# An antibody Fv at the surface of a DUF1801 protein

The binder covers a patch of helix, strand and loop on a DUF1801 domain-containing protein from a Chloroflexia bacterium. The patch includes a cluster of aromatic side chains, an acidic helical stretch and a loop of small residues with accessible backbone. All structures and binding outcomes here are computational predictions, and none has been measured.

Target sequence: MVLPARQPTDLGAVFAAYRPILEPYIARMTVIQDNERGLYLNTRSVMKNRQPLFFASIAINKNYVSFHLFPVYMYPDLLDGFEDLAKRMQGASCFNFRKVDPDQVEGMRALVAAGYRRLETEGDIASDGGQPRQSETSGPSGP

Starting Fv, with heavy-chain and light-chain variable domains: VH: EVQLVESGGGLVQPGGSLRLSCAASGYTFTDYAIHWVRQAPGKGLEWIGGIYPKFMGTIFSPKFKGRFTISADTSKNTAYLQMNSLRAEDTAVYYCARSGSLARFDYWGQGTLVTVSS VL: DIQMTQSPSSLSASVGDRVTITCRASSSISSKLLHWYQQKPGKAPKLLIYSASSLQSGVPSRFSGSRSGTDFTLTISSLQPEDFATYYCQQTKYGYTFGQGTKVEIK

The predicted pose of the binder on its target:
């Protein structure tokens, strides 16, 4: 059987391929949305402007799946070693996907893990089981 | 066409407050961060802070901690800089700039002048 | 904190000259996170080069950027009348800081 060359993009399948990247973090986060159209996670920290510190989201849009990862906005050097993903960014922290590419899935998994660890190291979130602290107000912290 | 327009500058006395606006158009407002940069007369560029409007996440230069706050209204495609307890050294042209990937400031407004003087 | 030190603070040059401006980071930063801006008197800054060596759309090819260690260099291969301006580098690894600027003037 030969698949039609012009089949529509299956964004549900794309979402299903990328959503597992965030699932390990759900228990540690405040879940704002969790349904067939999106997964949206805030940390439990509060920024100086009294807004929750956003972590990451995945959502189905009209023509692509958007993956937002806020640590990349806070700490742009996280993109060192992620050159292929960096080329795919839209705006300050968004990665748009129209199809499932296993290398990109694994790249995003690694980048999300690096982002989470960076938040811990910088003290933006509590290390496992500790009290969340307010985010520092400066841009990326030095070494 | 991407456009950023600052407004709200003017003359204010020391100790006073002022709110600047940055009205954005020509792109999806919530996909890009907006940053504030100031320039005192005859001096260089000084980064203040920024906001990512989709999530209201902010970052700040440590120098401006406490006196300045940044907010956004996504229904108006506008970011704001609230400045309190103003001092003479806050006299500057204030720019807003759009930040894309890798934190490059690819579009800038024309600036609004704030003068802090008795 | 990363300080960005530009040299020279100012220079005088003639149309057609090759001009080199250096920006030194106080500690290592990725080339991806170093950007150059041009500012003419009374105007907003304009992004010129991003990620150390990539030209922004619409920027003439006489502009180029490079890196050696912690030194980043902006080069104008043949200076034109419209290039007399102040040039700033910016790092975006820690605190989004700008260099202090380099003013390029007519000799």
């Amino acid at each position: 059987m030969v698949l039609p060359a012009r089949q529509p993009t299956d964004l549900g399948a794309v979402f299903a391929a990328y959503r597992p990247i965030l699932e390990p973090y759900i228990a540690r986060m405040t879940v704002i949305q969790d349904n067939e159209r999106g997964l949206y996670l805030n940390t439990r920290s509060v920024m100086k402007n009294r807004q929750p510190l956003f972590f990451a989201s995945i959502a189905i849009n009209k023509n692509y799946v958007s993956f937002h990862l806020f640590p990349v906005y806070m700490y742009p050097d996280l993109l060192d070693g992620f050159e292929d993903l960096a080329k795919r960014m839209q705006g300050a922290s968004c990665f748009n996907f129209r199809k499932v590419d296993p290398d990109q899935v694994e790249g995003m998994r690694a980048l999300v893990a690096a982002g989470y660890r960076r938040l811990e190291t910088e003290g933006d979130i509590a290390s496992d089981g500790g009290q969340p602290r307010q985010s520092e107000t400066s841009g990326p912290s030095g070494p | 066409e991407v456009q950023l327009v600052e407004s709200g500058g003017g003359l204010v006395q020391p100790g006073g407050s002022l709110r600047l606006s940055c009205a954005a158009s020509g792109y999806t407002f919530t996909d890009y961060a907006i940053h504030w940069v100031r320039q005192a007369p005859g001096k260089g560029l000084e980064w203040i802070g920024g906001i990512y409007p989709k999530f209201m996440g902010t970052i700040f230069s440590p120098k401006f901690k406490g006196r300045f706050t940044i907010s956004a209204d996504t229904s108006k495609n506008t970011a704001y800089l609230q400045m309190n307890s103003l001092r003479a050294e806050d006299t500057a042209v204030y720019y807003c700039a759009r930040s894309g990937s890798l934190a490059r400031f690819d579009y800038w407004g024309q600036g609004t002048l704030v003068t802090v003087s008795s | 904190d990363i300080q960005m030190t530009q040299s020279p603070s100012s220079l005088s040059a003639s149309v057609g000259d090759r001009v080199t401006i250096t920006c030194r980071a106080s500690s290592s930063i990725s080339s991806k996170l170093l950007h150059w801006y041009q500012q003419k008197p009374g105007k907003a800054p304009k992004l010129l080069i991003y990620s150390a060596s990539s030209l922004q759309s619409g920027v003439p090819s006489r502009f180029s950027g490079s890196r050696s260690g912690t030194d980043f260099t902006l080069t104008i291969s043949s200076l034109q009348p419209e290039d007399f301006a102040t040039y700033y580098c910016q790092q975006t690894k820690y605190g989004y800081t700008f260099g202090q600027g380099t003013k390029v003037e007519i000799k």

Numbering runs sequentially along each chain and follows no antibody scheme. At the start, target Y73 lies among several heavy-chain residues, the heavy-chain CDRs meet the target loop from M89 to S93, and the light chain faces target D77, D80 and E83. Each mutant is built on the running best, initially this Fv.

## CDR-L3 and the heavy chain near the target's G91 loop

Relative to the running best, light-chain Y94M gives an equivalent binder in the prediction. This CDR-L3 tyrosine rests against P140 in the target's C-terminal tail, and methionine does the same, so the ring appears dispensable. Elsewhere, the salt bridge from light-chain K32 to target D80 disappears. The change is not kept.

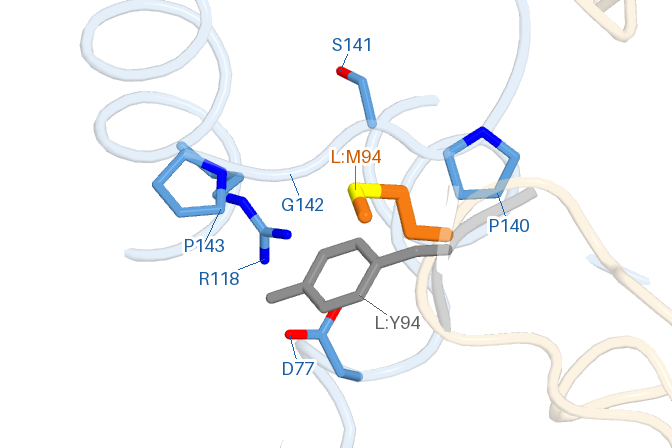
Light-chain Y94M near target D77, R118 and P140, with the old side chain gray, the new one orange and target residues blue. The close-ups each come from a single predicted structure, whose polar contacts are dashed; the text goes by what most predictions agree on, which may be fewer bonds.

Given heavy-chain G100T, predicted binding stays about level. This CDR-H3 glycine only grazes target G91 and A92, and threonine comes no closer to engaging them. There seems to be room for a side chain, though threonine gains nothing from it. The starting Fv remains the running best.

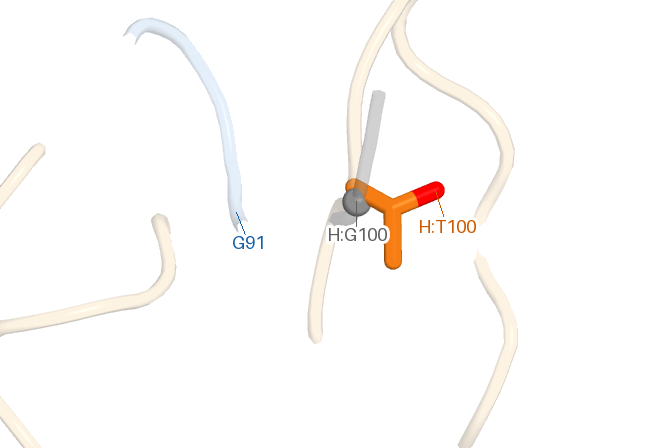
Heavy-chain G100T beside target G91.

With heavy-chain Y52R, modelled binding suffers badly. The CDR-H2 tyrosine lies against target F70, Y73, A92 and S93, and hydrogen-bonds to S93. The arginine cannot be placed reliably, so its contacts are unknown. A long, positively charged side chain may fit this partly aromatic site poorly, but that is an inference. Tyrosine stays.

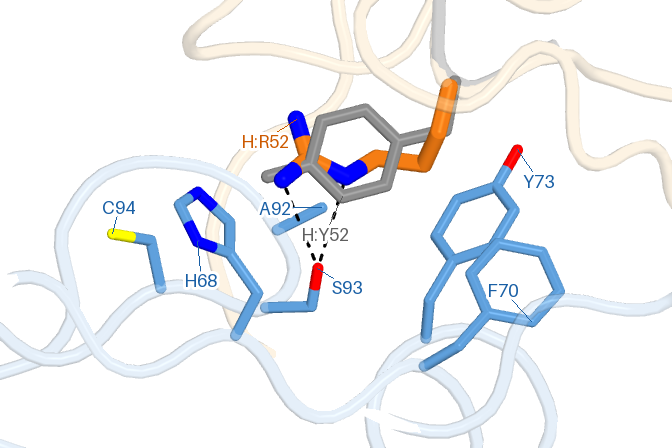
Heavy-chain Y52R with target F70, Y73, A92 and S93.

With heavy-chain Y52T + light-chain Y94H in place, the binder is predicted to roughly match the running best. Threonine keeps contact with target F70 and Y73 but gives up A92 and S93, and the backbone hydrogen bond between heavy-chain D31 and target A92 also goes. The histidine leaves target P140 and just brushes R118. A large ring thus seems unnecessary at heavy-chain position 52, although the paired changes could mask each other. Neither is carried forward.

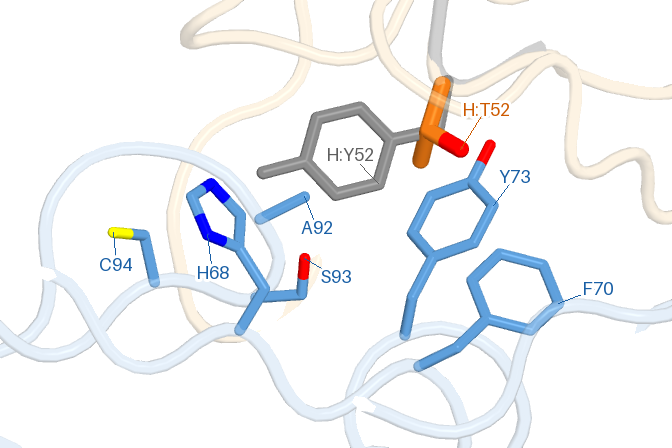
Heavy-chain Y52T with target F70, Y73, A92 and S93.

## CDR-L1 and the acidic helical stretch

With light-chain K32L in place, computed binding rises. The lysine touches target L79 and forms salt bridges with D80 and E83. Leucine gives up those bridges and lies against L79 and E83, while light-chain S30 settles against target D80.

Exposed salt bridges often contribute little, because water solvates the separated charges well and a flexible lysine must be held still. A nonpolar contact plausibly offers more here, even on an acidic surface. This mutant becomes the running best.

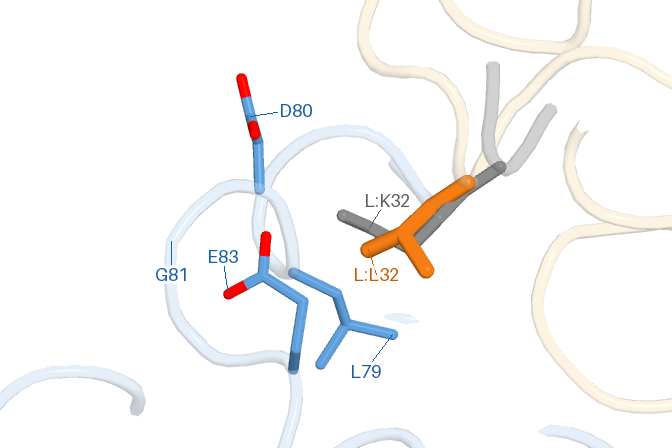
Light-chain K32L beside target L79, D80 and E83.

## CDR-H2 and CDR-H3 around the aromatic cluster

Carrying heavy-chain G57M, the binder is expected to bind much like the running best. Glycine scarcely reaches target M47, F70 and Y73, whereas methionine makes close contact with them. However, heavy-chain H35 loses its hydrogen bond to target Y73, and heavy-chain F55 loses contact with target Y40 and H68. Filling one gap may disturb the neighbors enough to cancel the gain. Glycine is retained.

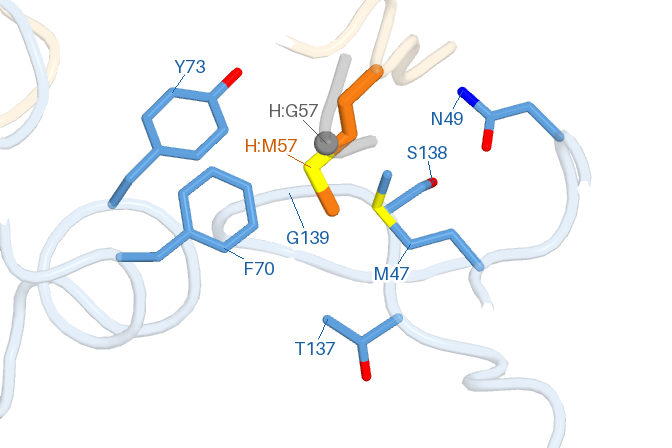
Heavy-chain G57M near target M47, F70 and Y73.

Relative to the running best, heavy-chain Y52E + G100E makes a better predicted binder. Heavy-chain E52 preserves the tyrosine's contacts with target F70, Y73 and A92, along with the hydrogen bond to S93. Heavy-chain E100 adds a hydrogen bond to the backbone of target G91, which glycine only grazed. Lost elsewhere are the backbone bond from heavy-chain D31 to target A92, the contact of heavy-chain I59 with target G139, and the packing of light-chain S30 against target D80.

Glutamate offers methylene groups for packing and a carboxylate that accepts hydrogen bonds, which may suit this border between aromatic rings and polar loop. Neither change is tested alone, so neither can take the credit. Both enter the running best.

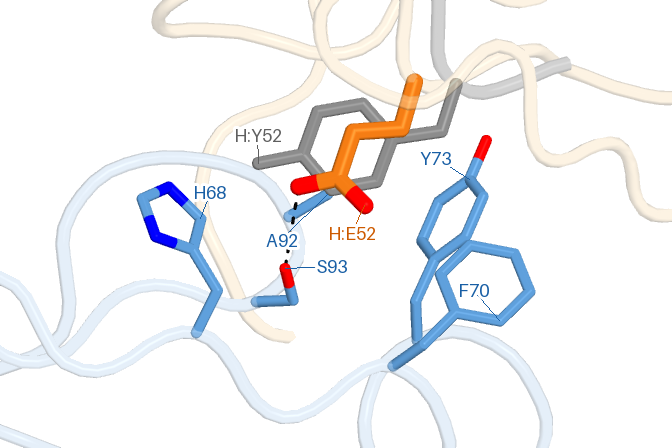
Heavy-chain Y52E with target F70, Y73, A92 and S93.

## CDR-L3 and the tip of CDR-H3

Given light-chain Y94K, modelled binding holds about level. In the running best, the tyrosine now only skims target R118, and lysine makes a similarly faint contact with P140. Contacts with the target's tail appear elsewhere: heavy-chain I59 with G139, heavy-chain K65 with E136, and light-chain Y96 with P140. They bring no evident benefit, perhaps because the tail is mobile. The change is set aside.

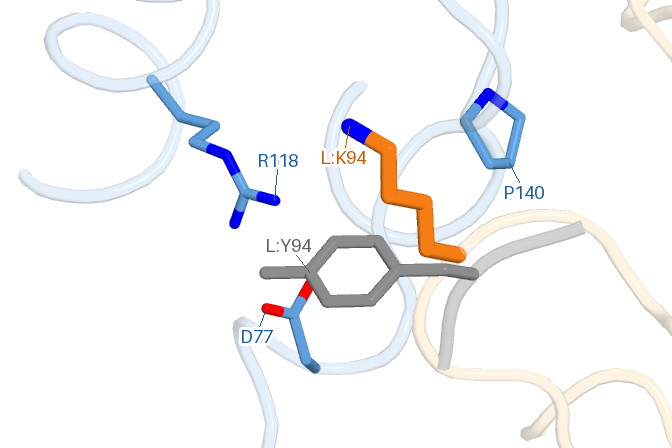
Light-chain Y94K near target D77, R118 and P140.

In the case of heavy-chain L102D, predicted binding suffers severely. This CDR-H3 leucine leans on target L79, a simple hydrophobic pairing. Aspartate finds no lasting partner, and heavy-chain E52 loses its hydrogen bond to target S93. The likely cost combines lost nonpolar contact with a negative charge placed near the acidic stretch. Leucine stays.

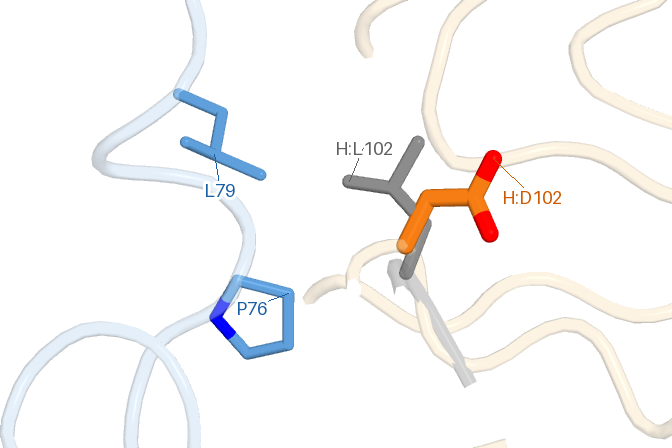
Heavy-chain L102D beside target P76 and L79.

## The heavy chain at the target's strands and Y73

With heavy-chain F55V in place, the binder is predicted to underperform the running best. The CDR-H2 phenylalanine spans target Y40, F54 and H68. Valine keeps Y40 and F54 and picks up F70, but no longer reaches H68. Although still hydrophobic, a small branched side chain probably cannot replace a broad ring among these aromatics. The change is dropped.

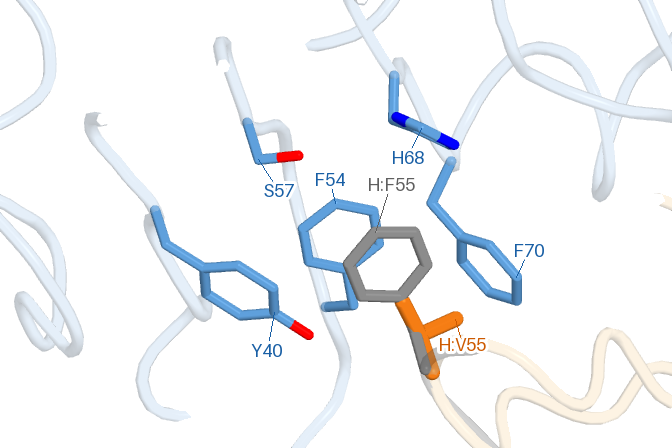
Heavy-chain F55V among target Y40, F54, H68 and F70.

With heavy-chain H35I + E52M in place, computed binding falls steeply. The CDR-H1 histidine both touches and hydrogen-bonds to target Y73, while isoleucine hardly reaches it. Methionine retains contact with target F70 and Y73 and makes a backbone hydrogen bond to Y73, but loses A92 and the bond to S93. Light-chain Y94 gains contact with target G142 and P143.

Losing the histidine is a plausible cause, since the mutant containing heavy-chain Y52T gives up target A92 and S93 without evident penalty. Yet the heavy-chain G57M mutant tolerates losing the histidine's hydrogen bond, so that bond alone may not explain the fall. The effects cannot be separated, and neither change is kept.

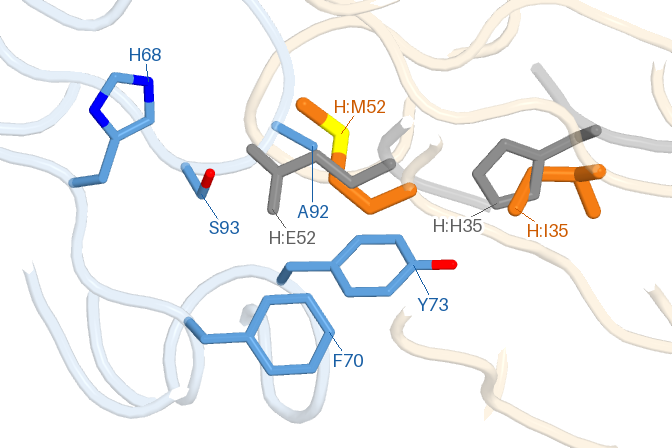
Heavy-chain H35I + E52M with target F70, Y73, A92 and S93.

Carrying heavy-chain T58D, the binder is modelled to bind about as well as the running best. This CDR-H2 threonine lies at the fringe of target M47, N49 and F70, and aspartate makes firmer contact with N49. A peripheral position may leave the charge in water, where it matters little. The running best is unchanged.

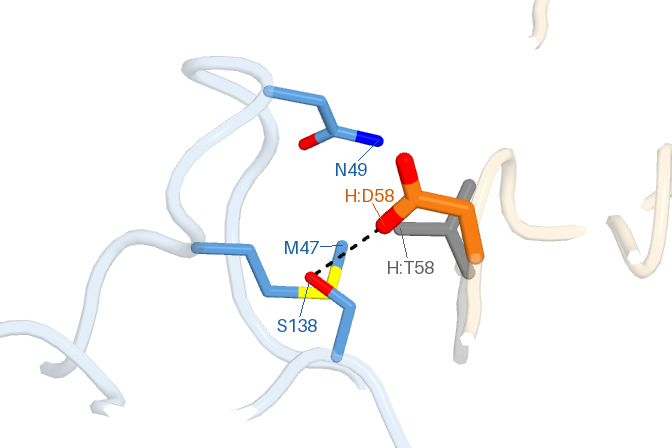
Heavy-chain T58D near target M47, N49 and S138.

## CDR-H3 along the target's G91 loop

Relative to the running best, heavy-chain S101T makes a poorer predicted binder. Serine touches target M89 and shares a backbone hydrogen bond with G91. Threonine keeps both and adds contact with Q90 and G91, while heavy-chain K65 reaches target E136. These contacts do not explain the loss, though the extra methyl group might strain a closely fitted loop. Serine stays.

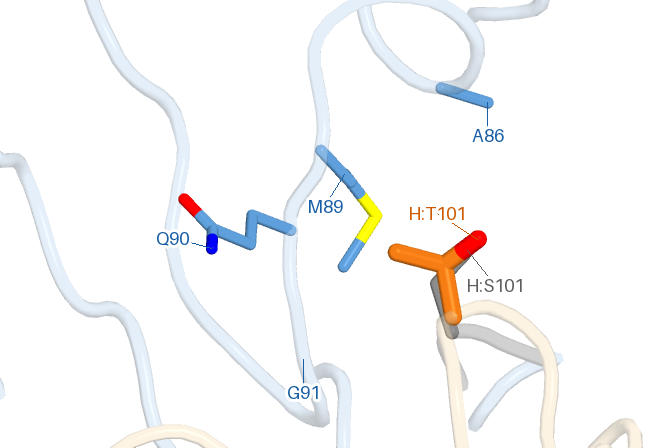
Heavy-chain S101T beside target M89, Q90 and G91.

Given heavy-chain S99D, predicted binding rises. Serine only brushes target G91, and aspartate is just as lightly engaged with Y73 and G91. The larger differences lie elsewhere. The backbone-to-backbone hydrogen bond with target G91 passes from heavy-chain S101 to E100, replacing E100's earlier bond, and heavy-chain E52 loses contact with target Y73. Light-chain K93 gains a salt bridge with target D80, and light-chain Y94 meets target D77. The benefit may therefore be indirect, through a shift in CDR-H3 and in how the Fv sits. The change is kept.

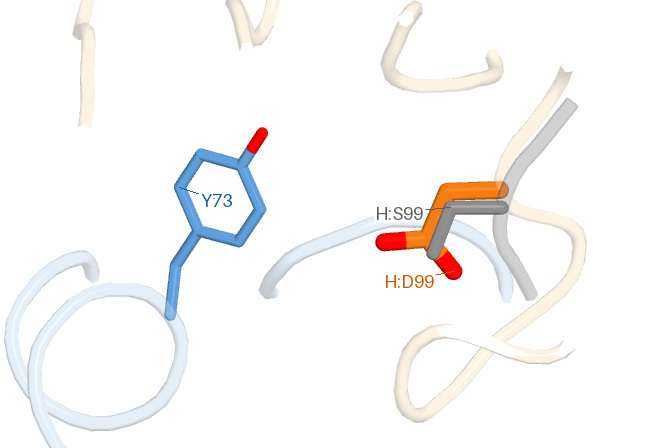
Heavy-chain S99D near target Y73.

## The whole interface

The best design overall carries heavy-chain Y52E + S99D + G100E and light-chain K32L. It is predicted to bind far better than the starting Fv, and its interface is modelled with confidence.

Final Fv: VH: EVQLVESGGGLVQPGGSLRLSCAASGYTFTDYAIHWVRQAPGKGLEWIGGIEPKFMGTIFSPKFKGRFTISADTSKNTAYLQMNSLRAEDTAVYYCARDESLARFDYWGQGTLVTVSS VL: DIQMTQSPSSLSASVGDRVTITCRASSSISSLLLHWYQQKPGKAPKLLIYSASSLQSGVPSRFSGSRSGTDFTLTISSLQPEDFATYYCQQTKYGYTFGQGTKVEIK

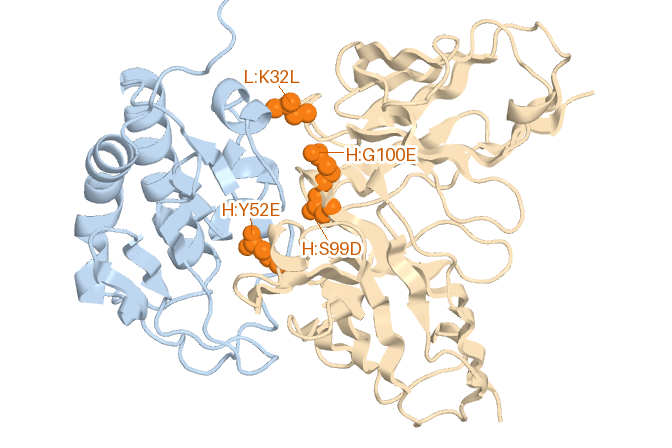
The final complex, with the target pale blue, the binder pale orange and the side chains that differ from the start as orange spheres.

The predictions favor a binder that surrounds target Y73, here with heavy-chain A33, H35, I51 and I59 and light-chain Y96, while pairing CDR-H3 backbone with target G91. They favor an aromatic ring at heavy-chain 55, a small serine at heavy-chain 101, and nonpolar leucines at heavy-chain 102 and light-chain 32. In the final model those leucines have shifted, the first to target M89 and the second to target E83 and K87.

Acidic side chains are favored at heavy-chain 99 and, as a pair, at 52 and 100, whereas the changes tried at light-chain 94 and heavy-chain 57 and 58 make little difference. On the heavy chain, the predictions argue against arginine at 52, aspartate at 102, valine at 55, threonine at 101 and the combination H35I + E52M.